# Side-chain substitutions in a minibinder against a head decoration protein

The target was a head decoration protein from Pseudomonadota, and the sequence used may be a single domain of it.

Target sequence: MSTQGYPLVPLSMKNEAQHRQALALTTNNAAQGKINVSSQVTLAAGATTTTVKDSRIGATTVISFCPLTADAAAALSGLYVSAQVKGQMTLTHANTASTDRTFAVTFIG

Starting minibinder, 89 residues: SDEEKRKEGLAMLAILLMAMINMLPNAKKNPKLYKKQVKKIKKKYKKILKKYGVSKKEAKKALKTFDYKAQPPSMRDRIDKALKIMFSD

Folding the sequences together gives this model.
């Protein structure tokens, strides 16, 4: 069994936990599926902001990001939601050339 | 199994911790959003603790024990701050 080499809170628990989290949130019916189904975001390469349009975003919806790639994990410490309105959020992050900073996104109520 | 359910609860708490970490800059930049989001996070974690039979102390310890030492210092500081805020009251 490989030990994790990733400096990510809680990386090993997070990968398996992310999958179990998705399953747990969908166990009560299809309504939970919208939390899992359309919730990948890739940060815009060469920019400091990424705009995400999604009807599940309310003005005060809690939004969680789980990195799916090493580049996303490295970007996490500089990532925050800088603006949020109904239907849209703006993410602020480091400017890198990476095209693979992909996160799983969870919308919490 | 009971252990599987406990791990599930800790996974949900980890998701909330990440949301708290991402919201920290908004304490200054967007305090209205921050205040509402922190309230929702606290409400949700309390329900998770009750549902999965996990104490606040146990949850905080578990969230810090995984991968915490593997994080760079700036991320550890954010985790510490987020945990303090999330589990305050």
């Amino acid at each position: 069994m490989s030990t994790q080499g990733y400096p990510l809170v809680p990386l090993s628990m997070k990968n398996e936990a992310q999958h179990r989290q998705a399953l747990a949130l969908t166990t009560n019916n299809a309504a939970q599926g919208k939390i899992n189904v359309s919730s990948q975001v890739t940060l815009a390469a060469g920019a400091t902001t990424t705009t995400v349009k999604d009807s599940r975003i309310g003005a005060t919806t809690v939004i969680s990001f789980c990195p799916l790639t090493a580049d996303a994990a490295a970007a996490l410490s500089g990532l925050y939601v800088s603006a949020q309105v109904k239907g849209q959020m703006t993410l602020t992050h480091a400017n890198t050339a990476s095209t693979d900073r992909t996160f799983a996104v969870t919308f919490i109520g | 199994s009971d252990e599987e359910k406990r791990k599930e609860g800790l996974a949900m708490l980890a998701i909330l911790l990440m949301a708290m970490i991402n919201m920290l800059p908004n304490a200054k930049k967007n305090p209205k959003l921050y205040k509402k989001q922190v309230k929702k996070i606290k409400k949700k974690y309390k329900k998770i603790l009750k549902k999965y039979g996990v104490s606040k102390k146990e949850a905080k310890k578990a969230l810090k024990t995984f991968d915490y030492k593997a994080q760079p210092p700036s991320m550890r500081d954010r985790i510490d701050k987020a945990l303090k805020i999330m589990f305050s009251d």

The site covered the target's strands at Val62–Pro67, Tyr80–Gln84 and Thr106–Ile108, the adjoining loops, and a helical stretch containing Leu76 and Ser77. The binder approached it with helices 1, 2 and 4 and with its loops. All structures and binding outcomes here were computed, and none was measured in an experiment.

Each mutant was built from the running best, initially the starting design, and compared with it. Substitutions were carried forward only where stated.

## Helix 1 and the following loop, opposite Phe65 and Tyr80

Lys29Trp gave a large predicted loss. The binder's Lys29, in the loop after helix 1, had rested against target Tyr80, whereas the mutant could not be placed reliably on the target. Lysine can lay its slender chain along an aromatic ring while keeping its charge in water, an arrangement that a rigid indole may have been unable to copy.

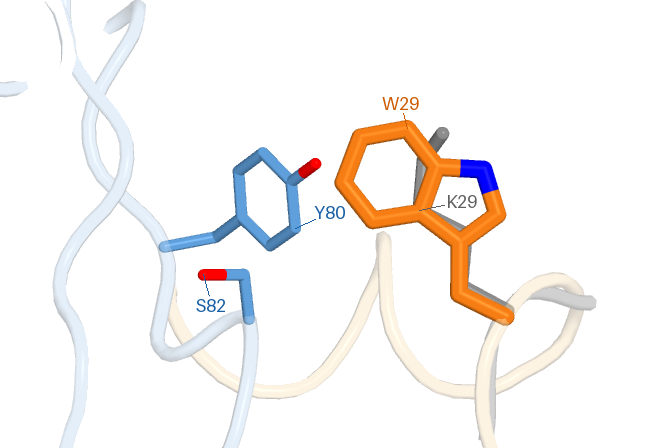
Lys29Trp near target Tyr80 and Ser82, with the old side chain gray, the new one orange and target residues blue. Throughout, dashed lines are the polar contacts of just the one model drawn; a bond that most other predictions lack is treated as absent in the text.

With Asn22Pro, the result was a large predicted loss. Asn22 of binder helix 1 had lain against target Phe65, and no dependable binding geometry remained. Proline lacks the backbone NH needed for helical hydrogen bonding, so it probably distorted the helix.

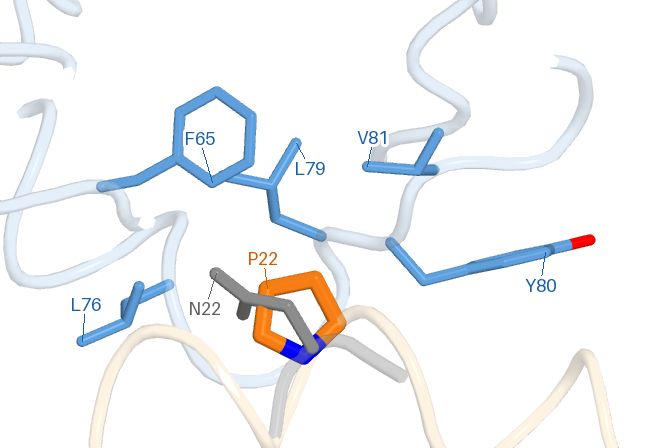
Asn22Pro near target Phe65, Leu76, Leu79, Tyr80 and Val81.

Asn26Gln produced a predicted loss. In helix 1, the binder's Asn26 had hydrogen-bonded to the backbone of target Val81. Glutamine carries the same amide one carbon farther out, which may have overshot that partner, although the mutant's placement was too uncertain to show this.

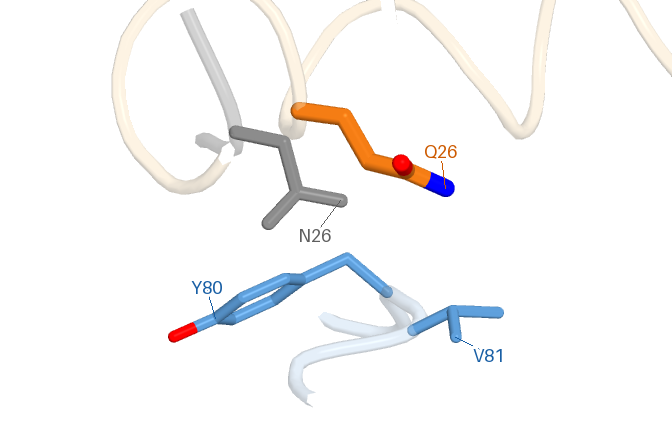
Asn26Gln beside target Tyr80 and Val81.

## Helix 1, helix 2 and the loops

Met12Ser/Gln37Asn/Gln71Val brought a large predicted loss. The binder's Met12, in helix 1, had no persistent target contact. Its Gln37, in helix 2, had bonded to the backbones of target Thr60 and Thr61 and touched Val62, while its loop residue Gln71 had both touched and hydrogen-bonded to target Pro7. No trustworthy complex emerged. The shorter amide at 37 might have fallen short, but the three effects could not be separated.

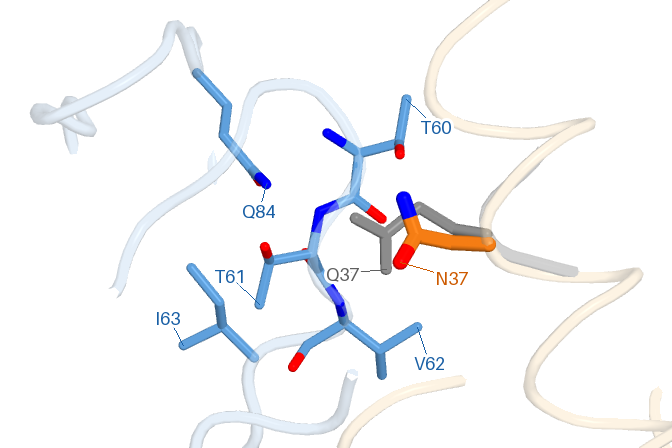
Gln37Asn near target Thr60, Thr61, Val62 and Gln84.

Glu8Leu led to a large predicted loss. Glu8, early in binder helix 1, had made no lasting contact with the target, yet removing its charge left the binder without a well-defined position. The contacts did not explain this.

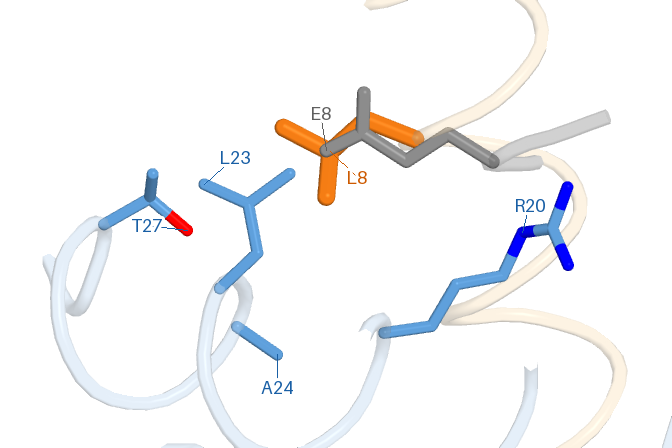
Glu8Leu with target Arg20, Leu23, Ala24 and Thr27.

For Leu10Met/Ala11Gly/Leu33Ala, there was a large predicted loss. Of these binder residues, only Leu33 in helix 2 had consistently touched the target, at Gln84. The mutant's docking was unresolved. Alanine offers less packing surface and glycine tends to loosen a helix, so either could have contributed.

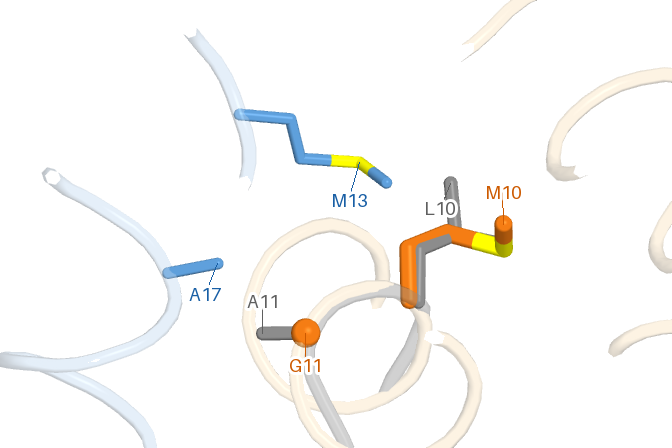
Leu10Met and Ala11Gly with target Met13 and Ala17.

Met12His/Pro25Met/Gln37His resulted in a large predicted loss. Binder Met12 had no regular partner, Pro25 in helix 1 had sat against target Tyr80, and Gln37 had bonded to the Thr60–Thr61 backbone. No credible arrangement was found for the mutant. Histidine can form hydrogen bonds, but its ring might not have reproduced glutamine's geometry, and the other substitutions could equally have mattered.

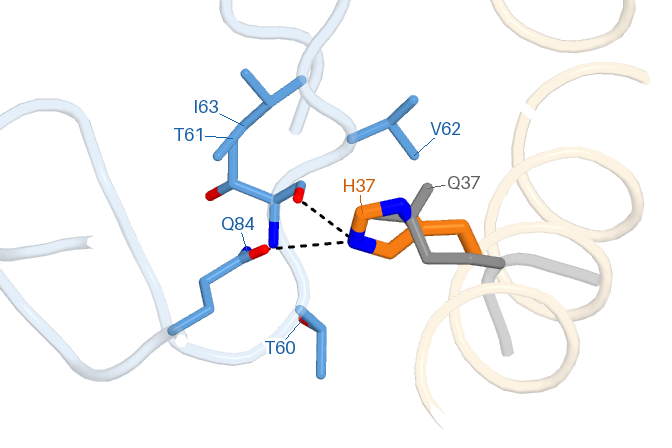
Gln37His near target Thr60, Thr61, Val62 and Gln84.

The outcome of Lys29Arg/Asp67Thr/Met75Ala was a large predicted loss. The binder's Lys29 had contacted target Tyr80, its loop residue Asp67 had only grazed Leu8, and its Met75 in helix 4 had covered Leu76 and Ser77. The new complex was too uncertain to read. Shortening Met75 plausibly gave up hydrophobic contact, though that substitution was not tested alone.

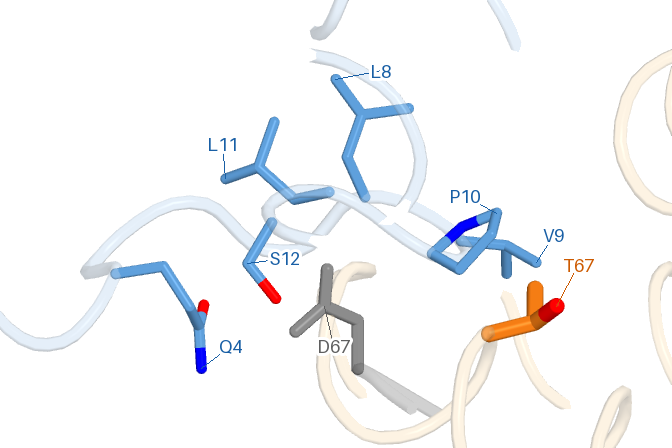
Asp67Thr with target Leu8, Val9, Pro10 and Leu11.

Leu10His/Ala11Val/Pro72Ala returned a large predicted loss. None of these binder positions, two in helix 1 and one in a loop, had been in sustained contact with the target, but the mutant lacked a reliable placement. An effect on the binder's own fold was possible, and the contacts offered no explanation.

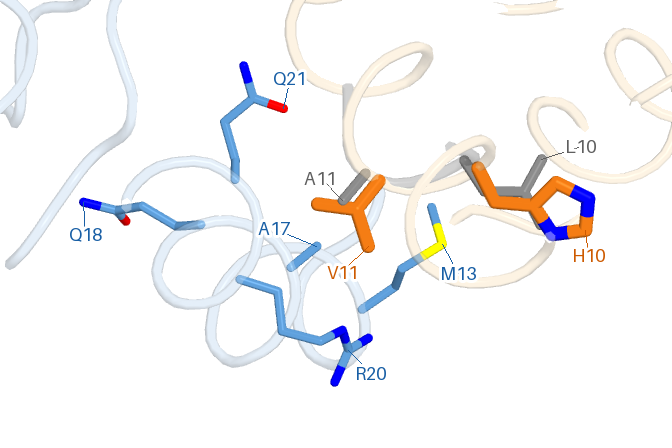
Leu10His and Ala11Val with target Met13, Ala17, Arg20 and Gln21.

## Helix 4 and the preceding loop

Ala70Met/Gln71Met/Arg78Met gave a large predicted gain. The binder shifted, and its loop position 70, previously without a steady partner, now reached target Pro67, Leu68, Thr69 and Ala73. Position 71 exchanged its hydrogen bond and packing at target Pro7 for contact with Leu76. In helix 4, position 78 gave up arginine's bonds to the Leu76 and Ser77 backbones but stayed against Ser77.

Flexible, nonpolar methionines probably suited this largely hydrophobic patch well enough to outweigh the missing hydrogen bonds. No single one could be credited. All three were carried forward in the new running best.

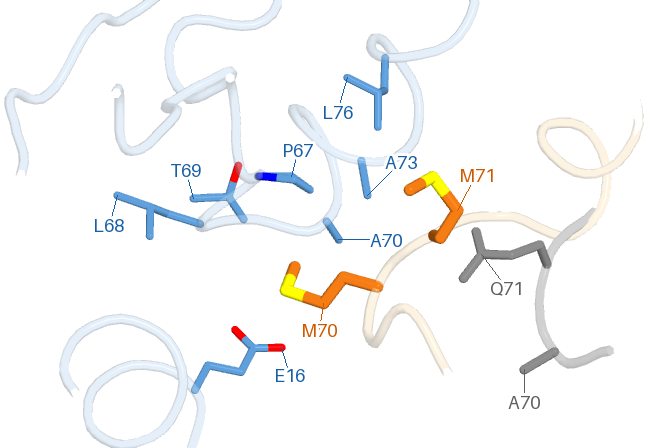
Ala70Met and Gln71Met with target Pro67, Leu68, Thr69, Ala73 and Leu76.

## Helices 1 and 2 along the target's strands

Pro25Asn caused a predicted loss. Like the proline, the binder's Asn25 touched target Tyr80, and it added hydrogen bonds to the backbones of Leu76, Ser77 and Leu79. However, the binder moved. Its Asn30 and Gln37 lost backbone bonds to target Ser82 and Thr60, respectively, and its Lys44 left Ile108. Binder Leu33 gained contact with Thr60, but binder Lys51 approached the like-charged target Lys34. The new local bonds apparently did not repay these costs.

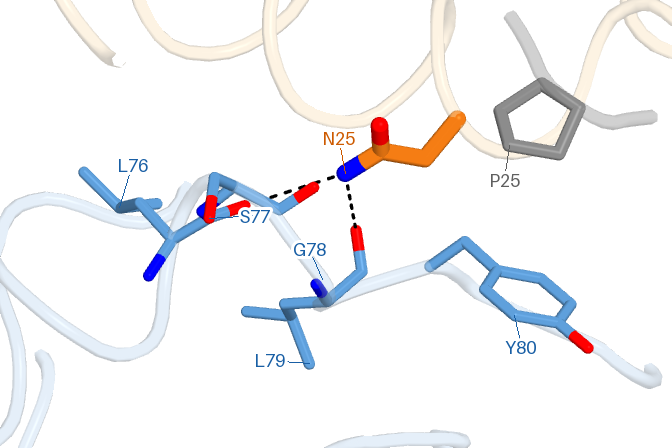
Pro25Asn beside target Leu76, Ser77, Leu79 and Tyr80.

From Met23Ala came a large predicted loss. In the running best, Met23 of binder helix 1 lay against target Val81, which alanine no longer reached. As the binder shifted, its Met70 left target Thr69, Met71 left Leu76, and Gln37 lost its bond to the Thr60 backbone. Binder Ile15 gained contact with target Ile35 and Asn22 bonded to the Phe65 backbone, evidently without compensating. Met23 may have helped set the position of the whole binder.

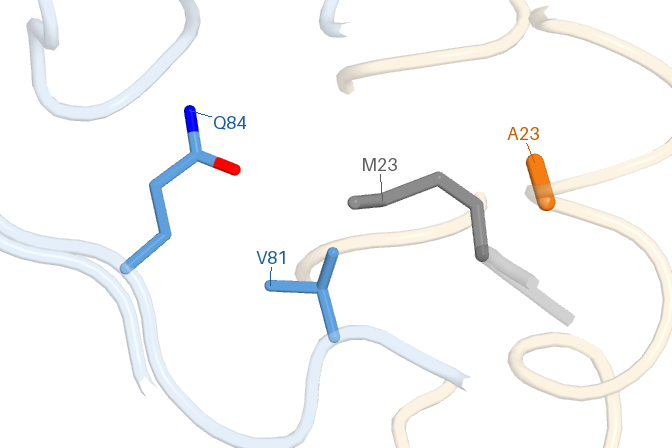
Met23Ala near target Val81 and Gln84.

Lys44Tyr yielded a predicted gain. Lys44 in binder helix 2 had touched target Ile108 and Gly109, whereas tyrosine touched only Ile108. A broad aromatic face probably made a better partner for that hydrophobic side chain.

The accompanying shift may also have contributed. Binder Asn22 gained a bond to the target's Leu76 backbone, Leu33 moved from Gln84 to Thr60, and Gln37 traded its Thr60 backbone bond for a bond to Gln84. Binder Asn30 lost its bond to Ser82. Tyr44 joined the three methionines in the running best.

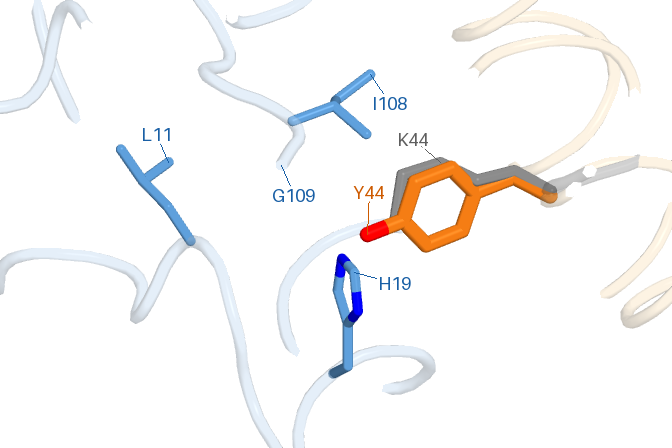
Lys44Tyr with target Leu11, His19, Ile108 and Gly109.

Lys7Gln gave a predicted loss. Neither side chain at this position in binder helix 1 held a target contact, so there was no direct explanation. The binder nevertheless shifted: its Leu16 left target Ile108, Asn22 lost its bond to Leu76, and Leu33 returned from Thr60 to Gln84. Its Met23 regained contact with Val81, and Gln37 recovered the Thr60 backbone bond.

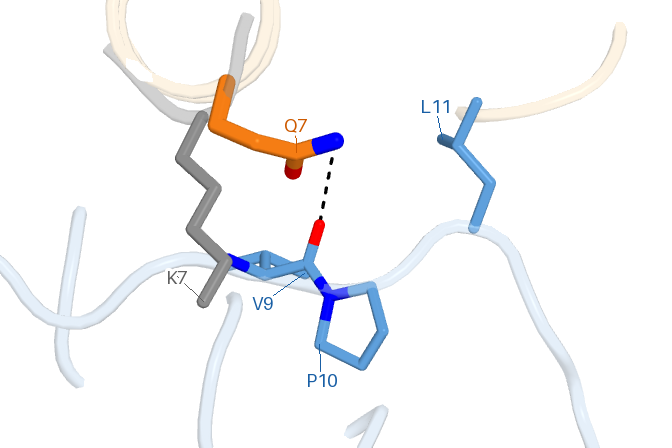
Lys7Gln with target Val9, Pro10 and Leu11.

Asn26Gln, now made in the current running best, produced a predicted loss. Where the binder's asparagine had bonded to the target's Val81 backbone, glutamine only brushed that residue. Binder Asn22 also exchanged its backbone partners Leu76 and Leu79 for Phe65, and Tyr44 picked up target Lys34. The same outcome in two backgrounds suggested that the length of the amide side chain mattered here.

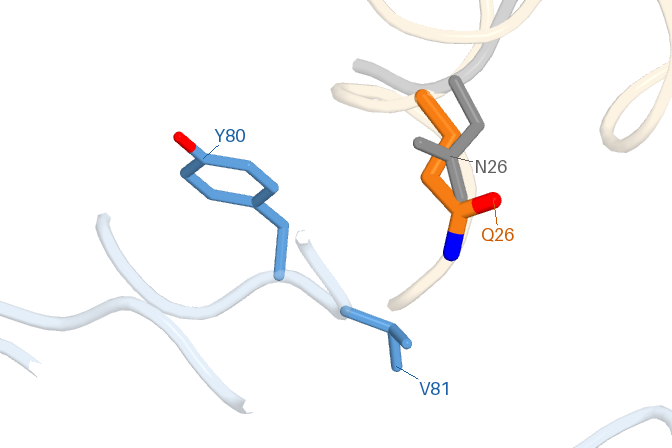
Asn26Gln beside target Tyr80 and Val81.

Lys29Met resulted in a predicted loss. Although similar in length to lysine, the binder's methionine scarcely met target Tyr80. Binder Leu16 left Ile108, Asn22 lost its Leu76 bond and Leu33 moved from Thr60 to Gln84, while Met18 reached Leu76 and Gln37 bonded to the Thr60 backbone. Together with the tryptophan and arginine mutants, this suggested a preference for a chain both slender and charged, although arginine had been tested only in combination.

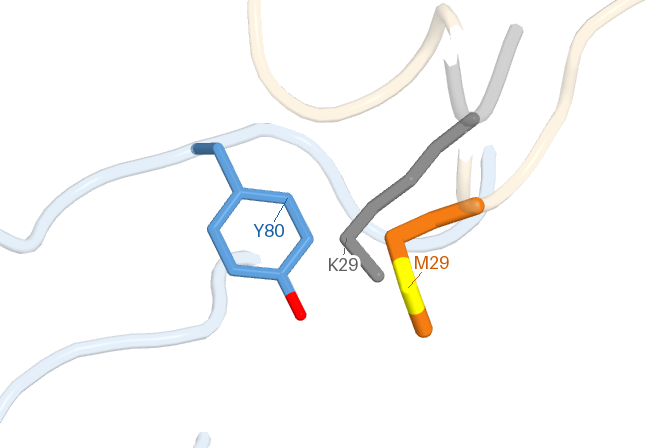
Lys29Met beside target Tyr80.

Tyr52Phe left predicted binding essentially unchanged. Neither residue at this position in binder helix 2 engaged the target, so the hydroxyl seemed dispensable, despite some movement of the binder. The running best kept tyrosine.

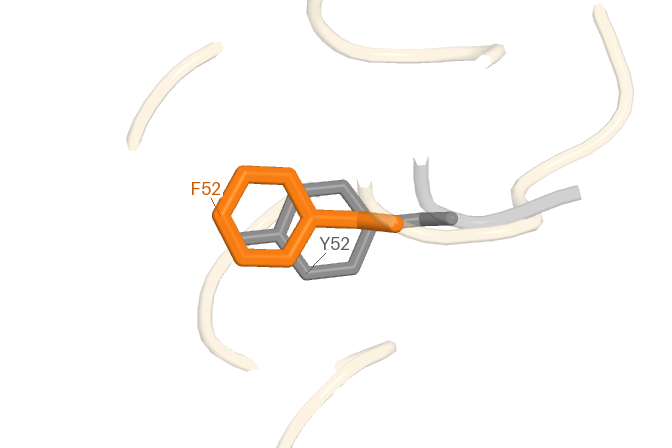
Tyr52Phe, with no target residue close enough to be drawn.

With Ile15Tyr/Lys29Met/Ile41Phe, there was a large predicted loss. Ile15 in binder helix 1 had contacted target Leu23 and Thr106 and made a backbone hydrogen bond to Ser64. Lys29 had lain on Tyr80, and Ile41 in helix 2 on Val62. The mutant could not be positioned with confidence. Lys29Met alone had been a smaller predicted loss, so one or both aromatic rings probably added crowding.

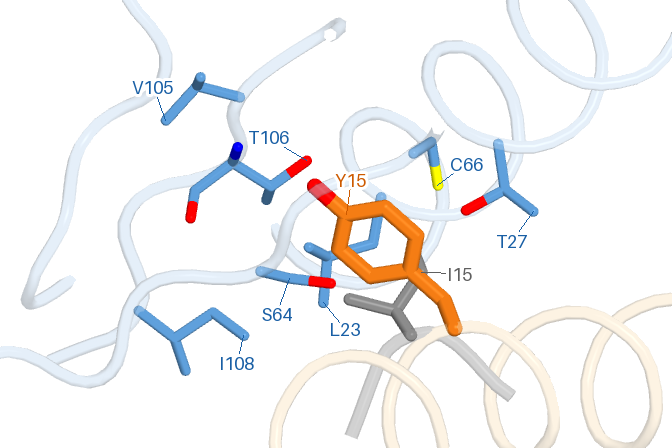
Ile15Tyr near target Leu23, Ser64, Thr106 and Ile108.

## The interface as a whole

The best design overall carried Lys44Tyr/Ala70Met/Gln71Met/Arg78Met. It showed a large predicted gain over the start, and its interface was modelled with confidence.

Final sequence: SDEEKRKEGLAMLAILLMAMINMLPNAKKNPKLYKKQVKKIKKYYKKILKKYGVSKKEAKKALKTFDYKMMPPSMRDMIDKALKIMFSD

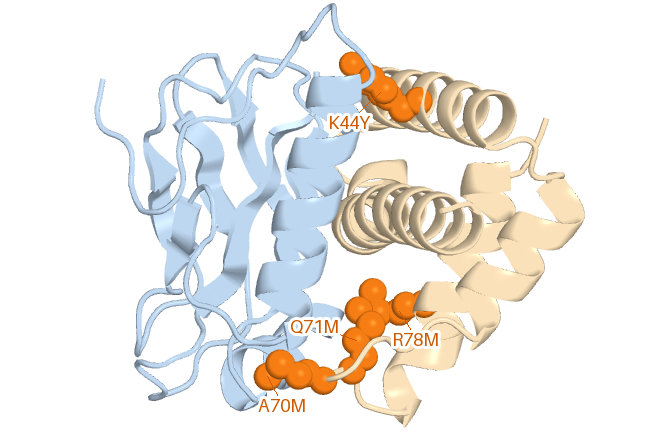
The final complex, with the target pale blue, the binder pale orange and side chains that differ from the start as orange spheres.

The predictions favored nonpolar coverage of the target's Leu68–Thr69 and Leu76–Ser77 patches by methionines at binder positions 70, 71, 75 and 78, supported as a group. They also favored tyrosine at 44 against target Ile108. Binder Ile15, Leu16, Ala19 and Ile41 supplied aliphatic packing on target Thr106, Ile108, Ser64 and Val62, respectively.

The target's exposed backbone called for well-placed polar groups: binder Asn22 for Leu76 and Leu79, the short Asn26 for Val81, and Gln37 and Lys40 for Thr61 and Thr60. Beside target Tyr80, the predictions preferred the binder's Pro25 and Lys29 to every replacement tried.

They argued against proline at binder position 22, a longer amide at 26, shortening Met23, and introducing aromatic rings at 15 and 41 together. Even binder Lys7 and Glu8, which had no steady target contacts, were best kept, since replacing either gave a predicted loss.